Nanobody variants against an anti-sigma F factor antagonist

The surface covered by the binder was a mostly helical patch of the anti-sigma F factor antagonist from Natranaerobiales, with nonpolar side chains lying among small residues and charged ones. The binder was a nanobody (VHH) of 113 residues. All structures and outcomes described here were computed, and none was confirmed by experiment.

Target sequence: MDINVQKKGENLIVHLSGELDHHTSNLFREKIDRELKKGIYDNLVLDLSNLSFMDSSGIGAVLGRYKKIKSQNGQVFACGMNEQVKKLAEMSGLTKVINYYQNLSELERKL

Starting nanobody: QVQLQESGGGLVQAGGSLRLSCAASGNISSDSWMGWYRQAPGKEREFVAAIIGGDVTFYADSVKGRFTISRDNAKNTVYLQMNSLKPEDTAVYYCASHVFKYWGQGTQVTVSS

This is the structural model for those sequences.
Amino acid sequence: MDINVQKKGENLIVHLSGELDHHTSNLFREKIDRELKKGIYDNLVLDLSNLSFMDSSGIGAVLGRYKKIKSQNGQVFACGMNEQVKKLAEMSGLTKVINYYQNLSELERKL
Amino acid sequence: QVQLQESGGGLVQAGGSLRLSCAASGNISSDSWMGWYRQAPGKEREFVAAIIGGDVTFYADSVKGRFTISRDNAKNTVYLQMNSLKPEDTAVYYCASHVFKYWGQGTQVTVSS
């Protein structure tokens, strides 16, 4: 799994590629938590357009970051879910707490 | 391997309350996702509520404000408190863990008008 982070104003934009599962969730947690310690962000933006797969460990890792951002009065956005990831997010309840868009361009117009 | 056992279902009048329990056995992390789903006759299984860890909760719109999910990590048990029950809440209720990897056998809830 590859994780690329970029700071864009008050937004932390995270580009994920590969799989977010029980093997890779710790890398995701550590990378995002390290970036969150560097500053305060209004929005965590997850670009999932190159993410091929997610499981319950991945959902847990995302929700843990949601809880941290929410405690700082921030929001979580996501874009680019494939059908497997979208179905998992819907059935797990993740889509009840994040703002989802089709692609990053659409998402950025809402920030 | 995780095994899940639901209990607490039954027959109740509309407006009444029930509390469902889901006892888990096996290796479950206190931070793992656990959820409740339901399936009425002739319908697809639908999401009801989920909890991550001890305090992050989510609800289907149809039950929000009436149902409360909670977790007792010491007992390895998840609860669904169902208040203000309606006939349309009639279904078999299933507990799930690891986002659908493990399911319980279900417990019947019947709400009479």
């Amino acid at each position: 799994m590859d994780i690329n982070v970029q700071k864009k104003g008050e937004n932390l934009i995270v580009h994920l590629s590969g799989e977010l599962d029980h093997h890779t969730s710790n890398l995701f947690r550590e990378k995002i938590d390290r970036e969150l310690k560097k500053g305060i962000y209004d929005n965590l933006v997850l670009d999932l357009s190159n993410l091929s797969f997610m499981d319950s460990s991945g959902i847990g890792a995302v929700l843990g970051r949601y809880k941290k951002i929410k405690s700082q009065n921030g929001q979580v956005f996501a874009c680019g879910m494939n059908e497997q990831v979208k179905k998992l997010a819907e059935m797990s309840g993740l889509t009840k707490v994040i703002n989802y868009y089709q692609n990053l361009s659409e998402l950025e117009r809402k920030l | 391997q995780v095994q899940l056992q639901e209990s607490g279902g039954g027959l109740v009048q509309a407006g009444g309350s029930l509390r469902l329990s889901c006892a888990a056995s096996g290796n479950i992390s206190s931070d793992s996702w656990m959820g409740w789903y339901r399936q009425a006759p002739g319908k697809e299984r639908e999401f009801v509520a989920a909890i991550i860890g001890g305090d992050v909760t989510f609800y289907a719109d149809s039950v929000k404000g009436r149902f409360t999910i909670s977790r007792d990590n010491a007992k390895n048990t998840v609860y669904l408190q169902m208040n203000s029950l309606k006939p349309e809440d009639t279904a078999v209720y299933y507990c799930a863990s690891h986002v659908f990897k493990y399911w319980g056998q279900g417990t019947q809830v019947t709400v009479s008008s």

Residues are numbered sequentially along each chain, not by an antibody scheme. Each variant carried one nanobody mutation and was compared with the working design, the best one up to that point. The first working design was the starting nanobody, which could not be placed on the target with confidence.

Variant 1. A50L, in CDR2, came out behind in the prediction. Leucine added nonpolar bulk where alanine had only a methyl group. Neither version had a reliable position on the target, so no contact could account for the difference.

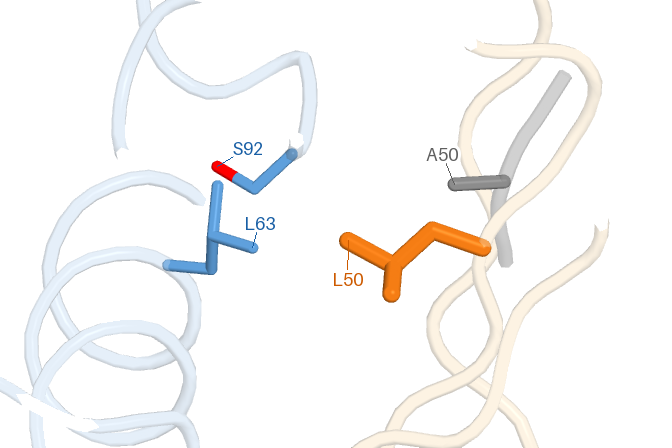
A50L is shown near the target's Leu63 and Ser92, with the old side chain gray, the new one orange and target residues blue, as in all the close-ups. Dashes in these pictures mark polar contacts in a single prediction; the text goes by what most predictions agree on, which may be fewer bonds.

Variant 2. F100H, in CDR3, was computed to be unfavorable. Histidine kept a ring but made it smaller and more polar. The placement stayed uncertain, so a preference for a hydrophobic ring here was only a possibility.

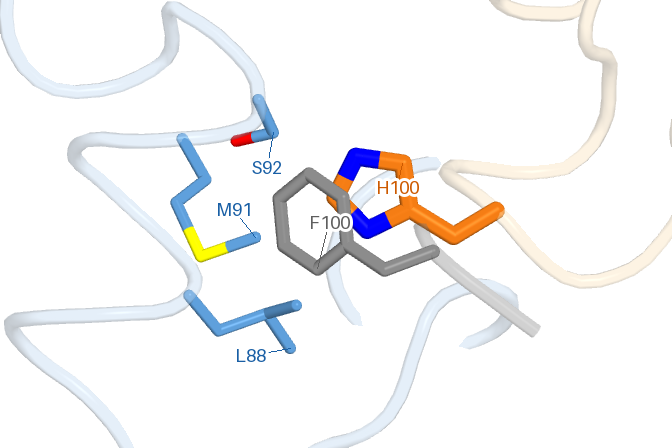
F100H is shown with the target's Leu88, Met91 and Ser92.

Variant 3. With F58Q, in CDR2, computed binding went down. An aromatic ring gave way to a flexible side chain ending in a polar amide. There were again no dependable contacts to compare, and Phe58 stayed.

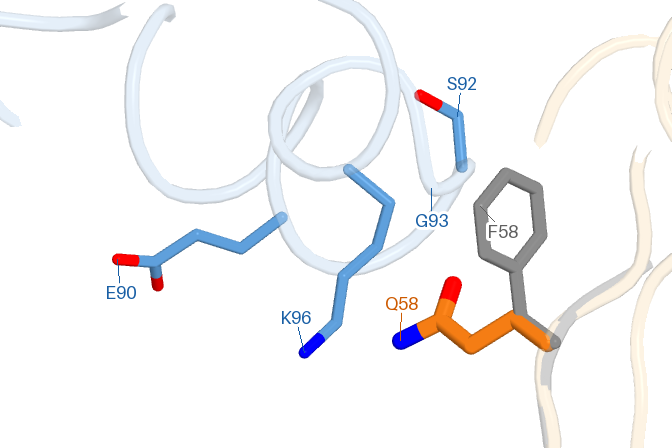
F58Q is shown with the target's Glu90, Ser92, Gly93 and Lys96, the old binder laid onto the new pose.

Variant 4. V99S, in CDR3, was predicted to destabilize the complex. Serine offered a hydroxyl in place of valine's branched hydrocarbon. The loss of nonpolar surface may have mattered, but the docking was too uncertain to show it.

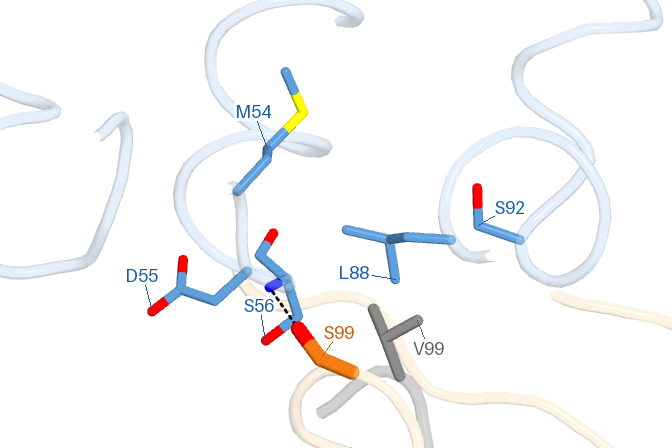
V99S is shown with the target's Met54, Asp55, Ser56, Leu88 and Ser92.

Variant 5. V99G came out behind in the prediction. Glycine removed the same CDR3 side chain altogether and allowed the backbone more freedom. The nanobody still had no settled position, though both losses were consistent with a need for valine's bulk.

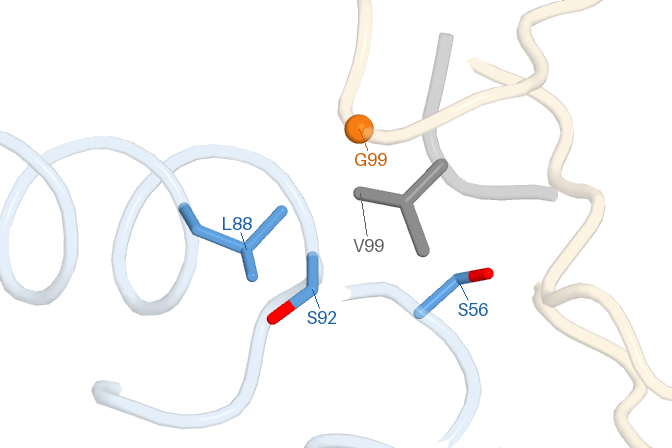
V99G is shown with the target's Ser56, Leu88 and Ser92.

Variant 6. F58M, in CDR2, was computed to be favorable. The nanobody now took up a confident pose, with Met58 packed against the target's loop residue Gly93 and helical Val97. Methionine is nonpolar like phenylalanine and flexible like glutamine, and having both properties probably let it fit this surface where neither of those had. This variant became the working design.

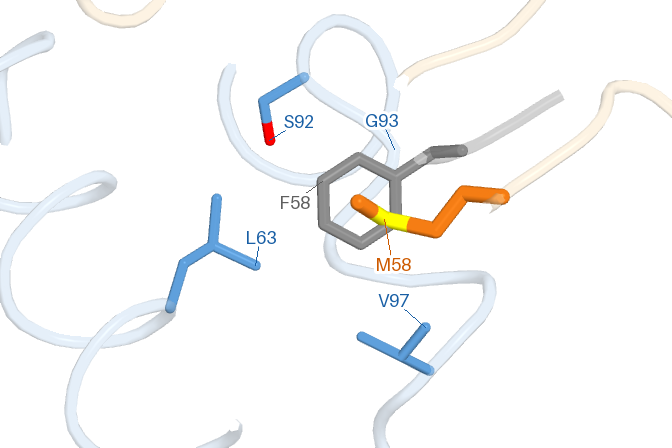
F58M is shown with the target's Leu63, Ser92, Gly93 and Val97.

Variant 7. K101R, in CDR3, left computed binding about level. Lys101 had only grazed the target's Ser56, and arginine made no consistent contact. Exchanging one positive side chain for another at the rim apparently mattered little, and lysine was kept.

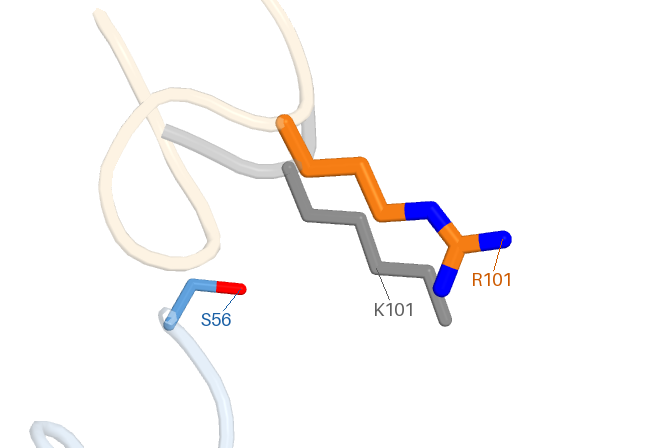
K101R is shown with the target's Ser56.

Variant 8. I52D, in CDR2, was predicted to destabilize the complex. Ile52 had rested on the target's Leu63, whereas with aspartate the nanobody could no longer be placed reliably. A carboxylate is costly to pull out of water, and a leucine neighbor would have offered it nothing in return.

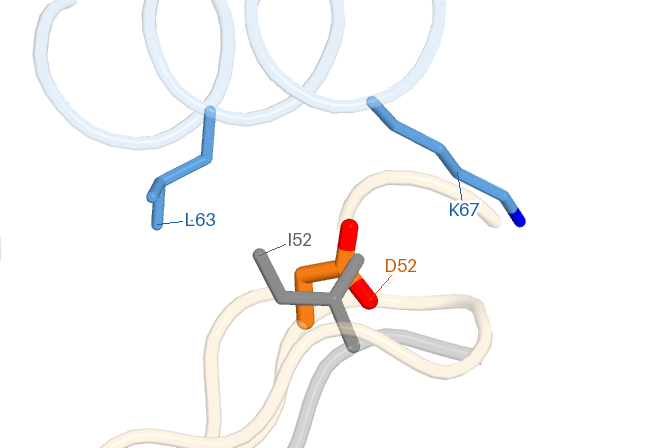
I52D is shown with the target's Leu63 and Lys67.

Variant 9. I52V made no real difference to the prediction. The shorter valine still packed on the target's Leu63, suggesting that nonpolar character was the basic requirement. Elsewhere, the nanobody's framework lost the packing of Tyr37 on Met91 and of Phe47 on Ser92, along with the salt bridge from Asp61 to Lys96. The contacts did not explain why these losses had so little effect, and Ile52 stayed.

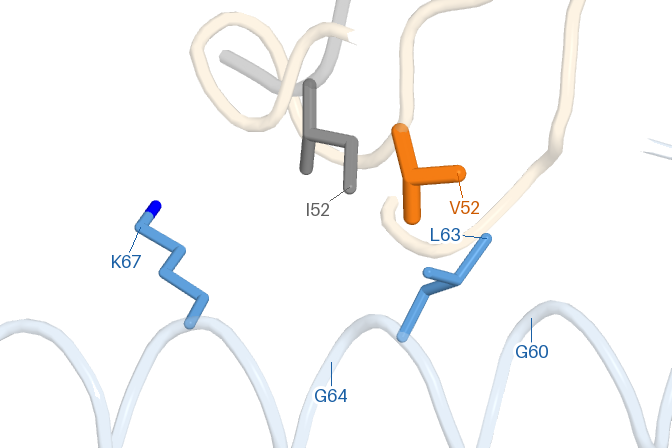
I52V is shown with the target's Gly60, Leu63, Gly64 and Lys67.

Variant 10. G53S, in CDR2, was computed to be roughly neutral. Gly53 had made only slight contact with the target's Lys67, while serine packed against it and formed a hydrogen bond. Such a bond competes with water, which may be why it brought no net gain. Glycine was retained.

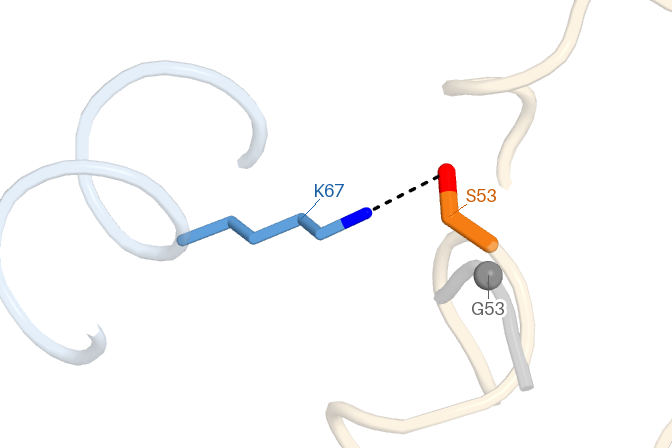
G53S is shown with the target's Lys67.

Variant 11. Computed binding went down with V99Y, in CDR3. In the working design, Val99 packed against the target's Ser56 and Ile59, and with tyrosine the pose became uncertain. The ring was probably too large for the space. Taken with the earlier serine and glycine results, this suggested a site suited to a medium-sized nonpolar residue.

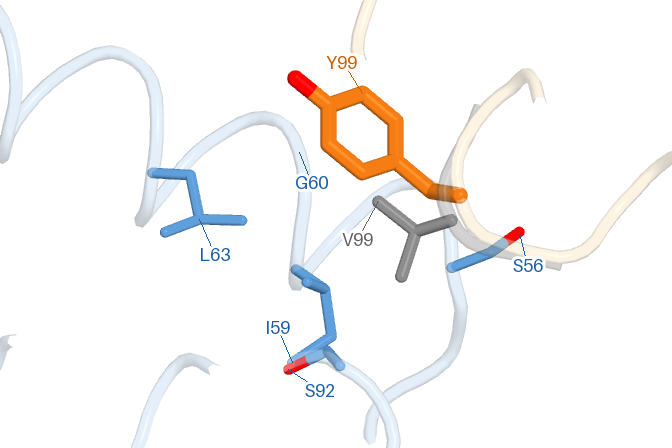
V99Y is shown with the target's Ser56, Ile59, Gly60, Leu63 and Ser92.

Variant 12. D31N, in CDR1, came out about even in the prediction. Asp31 had formed a salt bridge with the target's Lys67, which the neutral asparagine only brushed. The ion pair therefore seemed dispensable, although the working design kept its aspartate.

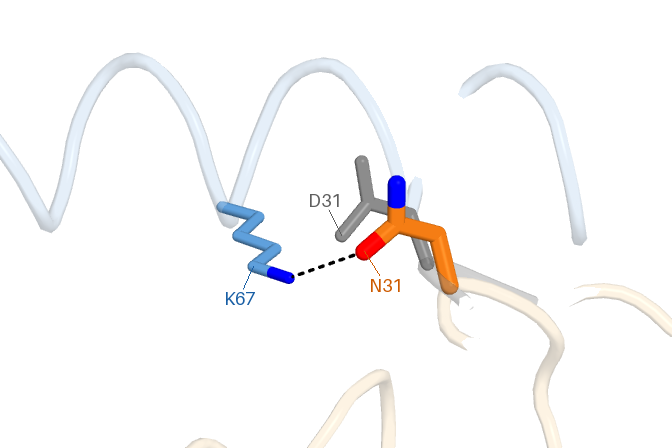
D31N is shown with the target's Lys67.

Variant 13. D31R was computed to be unfavorable. Arginine reversed the charge that had paired with the target's Lys67, and no trustworthy pose remained. Since asparagine had been tolerated, repulsion from the lysine or the added bulk was a likelier cause than loss of the salt bridge.

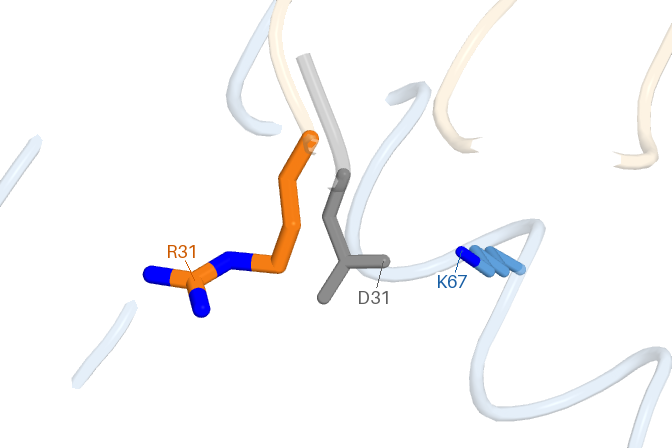
D31R is shown with the target's Lys67.

Variant 14. W33Y, in CDR1, came out far ahead in the prediction. Trp33 had packed on the target's Leu63 and Ser92 and hydrogen-bonded to the Ser92 backbone. Tyrosine kept the Leu63 packing and the hydrogen bond but no longer packed on Ser92, while the nanobody's Phe100 gained contact with the target's Ser56. The smaller ring may have let the surfaces seat better, though these modest changes did not fully explain so large a gain. Tyr33 joined Met58 in the working design.

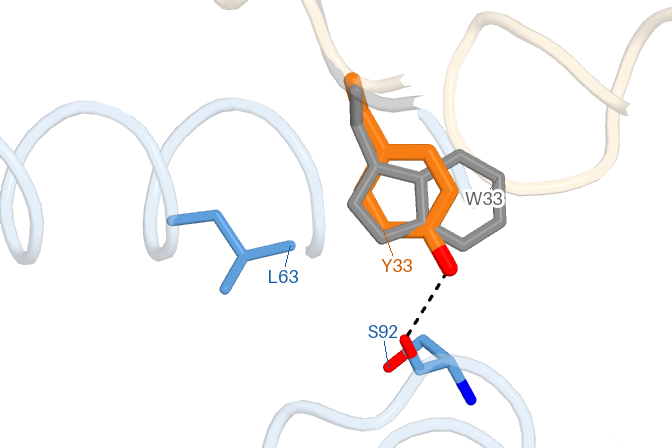
W33Y is shown with the target's Leu63 and Ser92.

Variant 15. V56I, in CDR2, left the predicted stability of the complex essentially unchanged. Both side chains lay against the target's Tyr66 and Lys67, whose ring and long aliphatic stem suit a nonpolar partner. The extra carbon found nothing new to touch, and valine stayed.

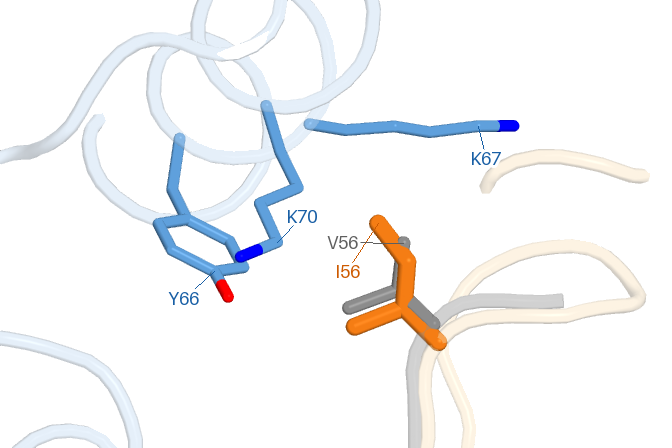
V56I is shown with the target's Tyr66, Lys67 and Lys70.

Variant 16. I52F, in CDR2, was predicted to stabilize the complex. Phenylalanine kept isoleucine's contact with the target's Leu63 and also reached Gly64, where the absence of a side chain can let a flat ring lie close to the helix. The target's Lys67 gained a hydrogen bond from the backbone of nanobody Gly53 and a salt bridge with nanobody Asp55. The binder's Phe47 also picked up Met91, while its Phe100 lost Ser56. The improvement plausibly came from both the broader packing and these rearrangements, and Phe52 entered the working design.

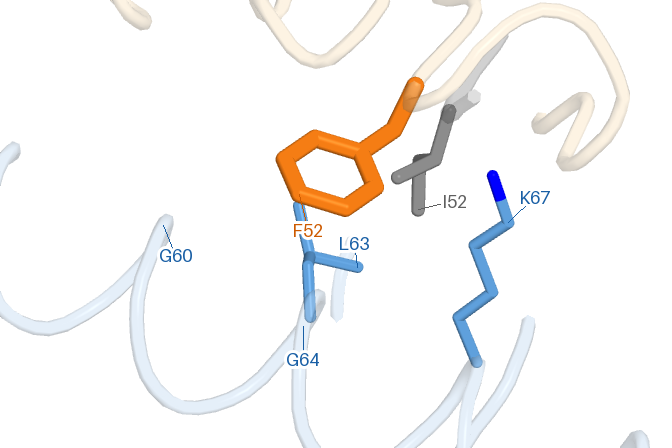
I52F is shown with the target's Gly60, Leu63, Gly64 and Lys67.

Variant 17. With G53A, in CDR2, computed binding went down sharply. The backbone of Gly53 had been hydrogen-bonded to the target's Lys67, and alanine left the complex without a well-defined pose. Serine had been tolerated here before Phe52 arrived, so glycine was not an absolute requirement. The loop beside Phe52 may have had no room for a side chain, or alanine may have lacked the compensation that serine's hydroxyl provided.

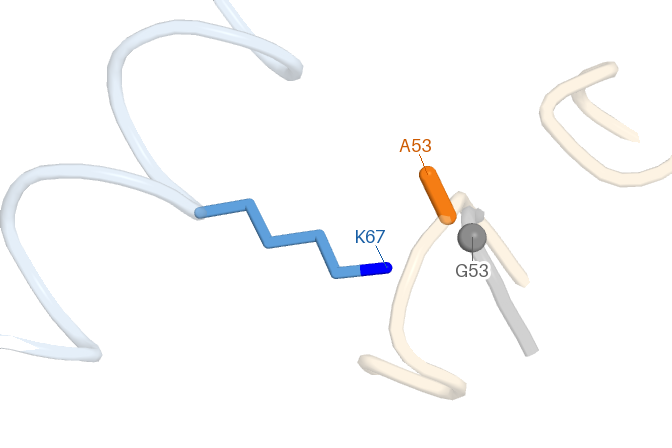
G53A is shown with the target's Lys67, the variant laid onto the earlier design's pose.

Variant 18. V56I, now made alongside Phe52, was computed to be about neutral. Isoleucine again packed on the target's Tyr66 and Lys67 just as valine did. The position seemed indifferent to this small increase in size in either setting, and Val56 remained.

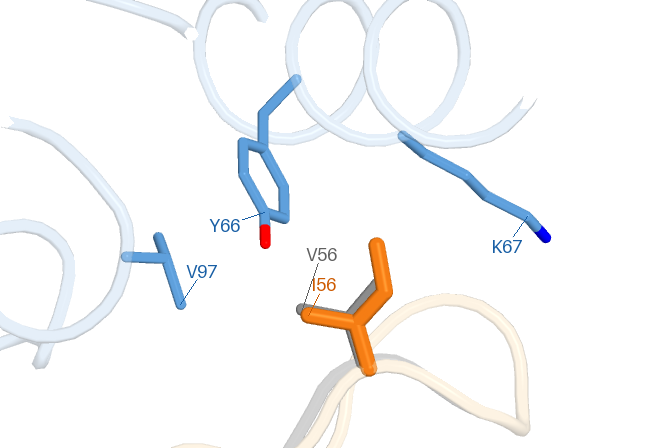
V56I is shown with the target's Tyr66, Lys67 and Val97.

Variant 19. H98G, in CDR3, had no appreciable effect on computed binding. Histidine and glycine each made only glancing contact with the target's Ser56, so the ring apparently contributed little to the interface. The mutation was not carried forward.

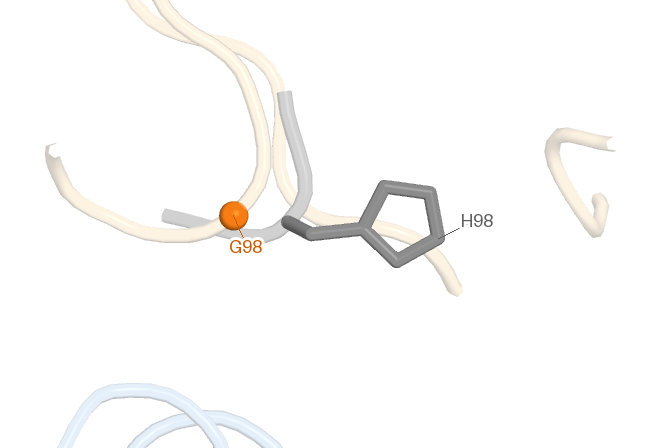
H98G is shown with no target residue close enough to be drawn.

The best design overall was variant 16, which carried W33Y, I52F and F58M. It came out far ahead of the starting nanobody in the prediction, and its interface was modelled with confidence.

Final nanobody: QVQLQESGGGLVQAGGSLRLSCAASGNISSDSYMGWYRQAPGKEREFVAAIFGGDVTMYADSVKGRFTISRDNAKNTVYLQMNSLKPEDTAVYYCASHVFKYWGQGTQVTVSS

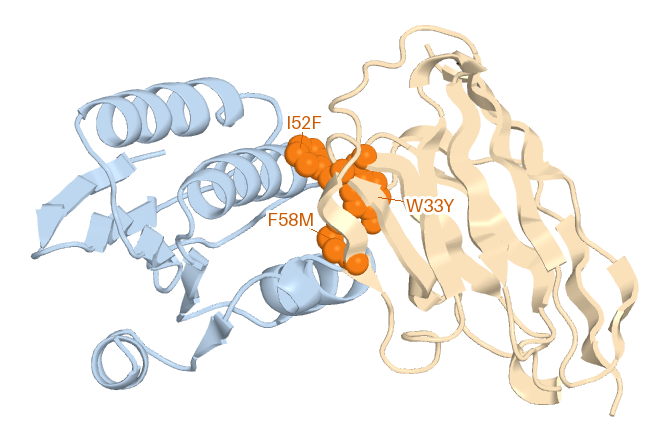
The whole final complex is shown with the target pale blue, the binder pale orange and the side chains that differ from the start as orange spheres.

The predictions favored a binder that covered the target's Leu63 and the stretch from Leu88 to Val97 with well-fitted nonpolar side chains. Three binder residues converged on Leu63. Position 33 did best with tyrosine, which also hydrogen-bonded to the Ser92 backbone. Position 52 did best with phenylalanine, which extended over Gly64, and position 58 with flexible methionine, which reached Gly93, Lys96 and Val97.

In CDR3, the preferred residues were compact Val99, against the target's Ser56, Ile59 and Ser92, and aromatic Phe100, against Leu88, Met91 and Ser92. The framework also took part, although it was never mutated: Tyr37 packed on Met91 and hydrogen-bonded to its backbone, and Phe47 covered Met91 to Gly93.

The target's lysines were met by acidic or backbone partners, with binder Asp55 and Gly53 at Lys67 and binder Asp61 at Lys96. Valine and isoleucine served equally at binder position 56, while the mutations tried at 98 and 101 made little difference.

The predictions argued against aspartate at binder position 52, arginine at 31 near the target's Lys67, alanine at 53 beside Phe52, and tyrosine at 99. With less structural support, they also disfavored serine or glycine at 99, glutamine at 58, histidine at 100 and leucine at 50.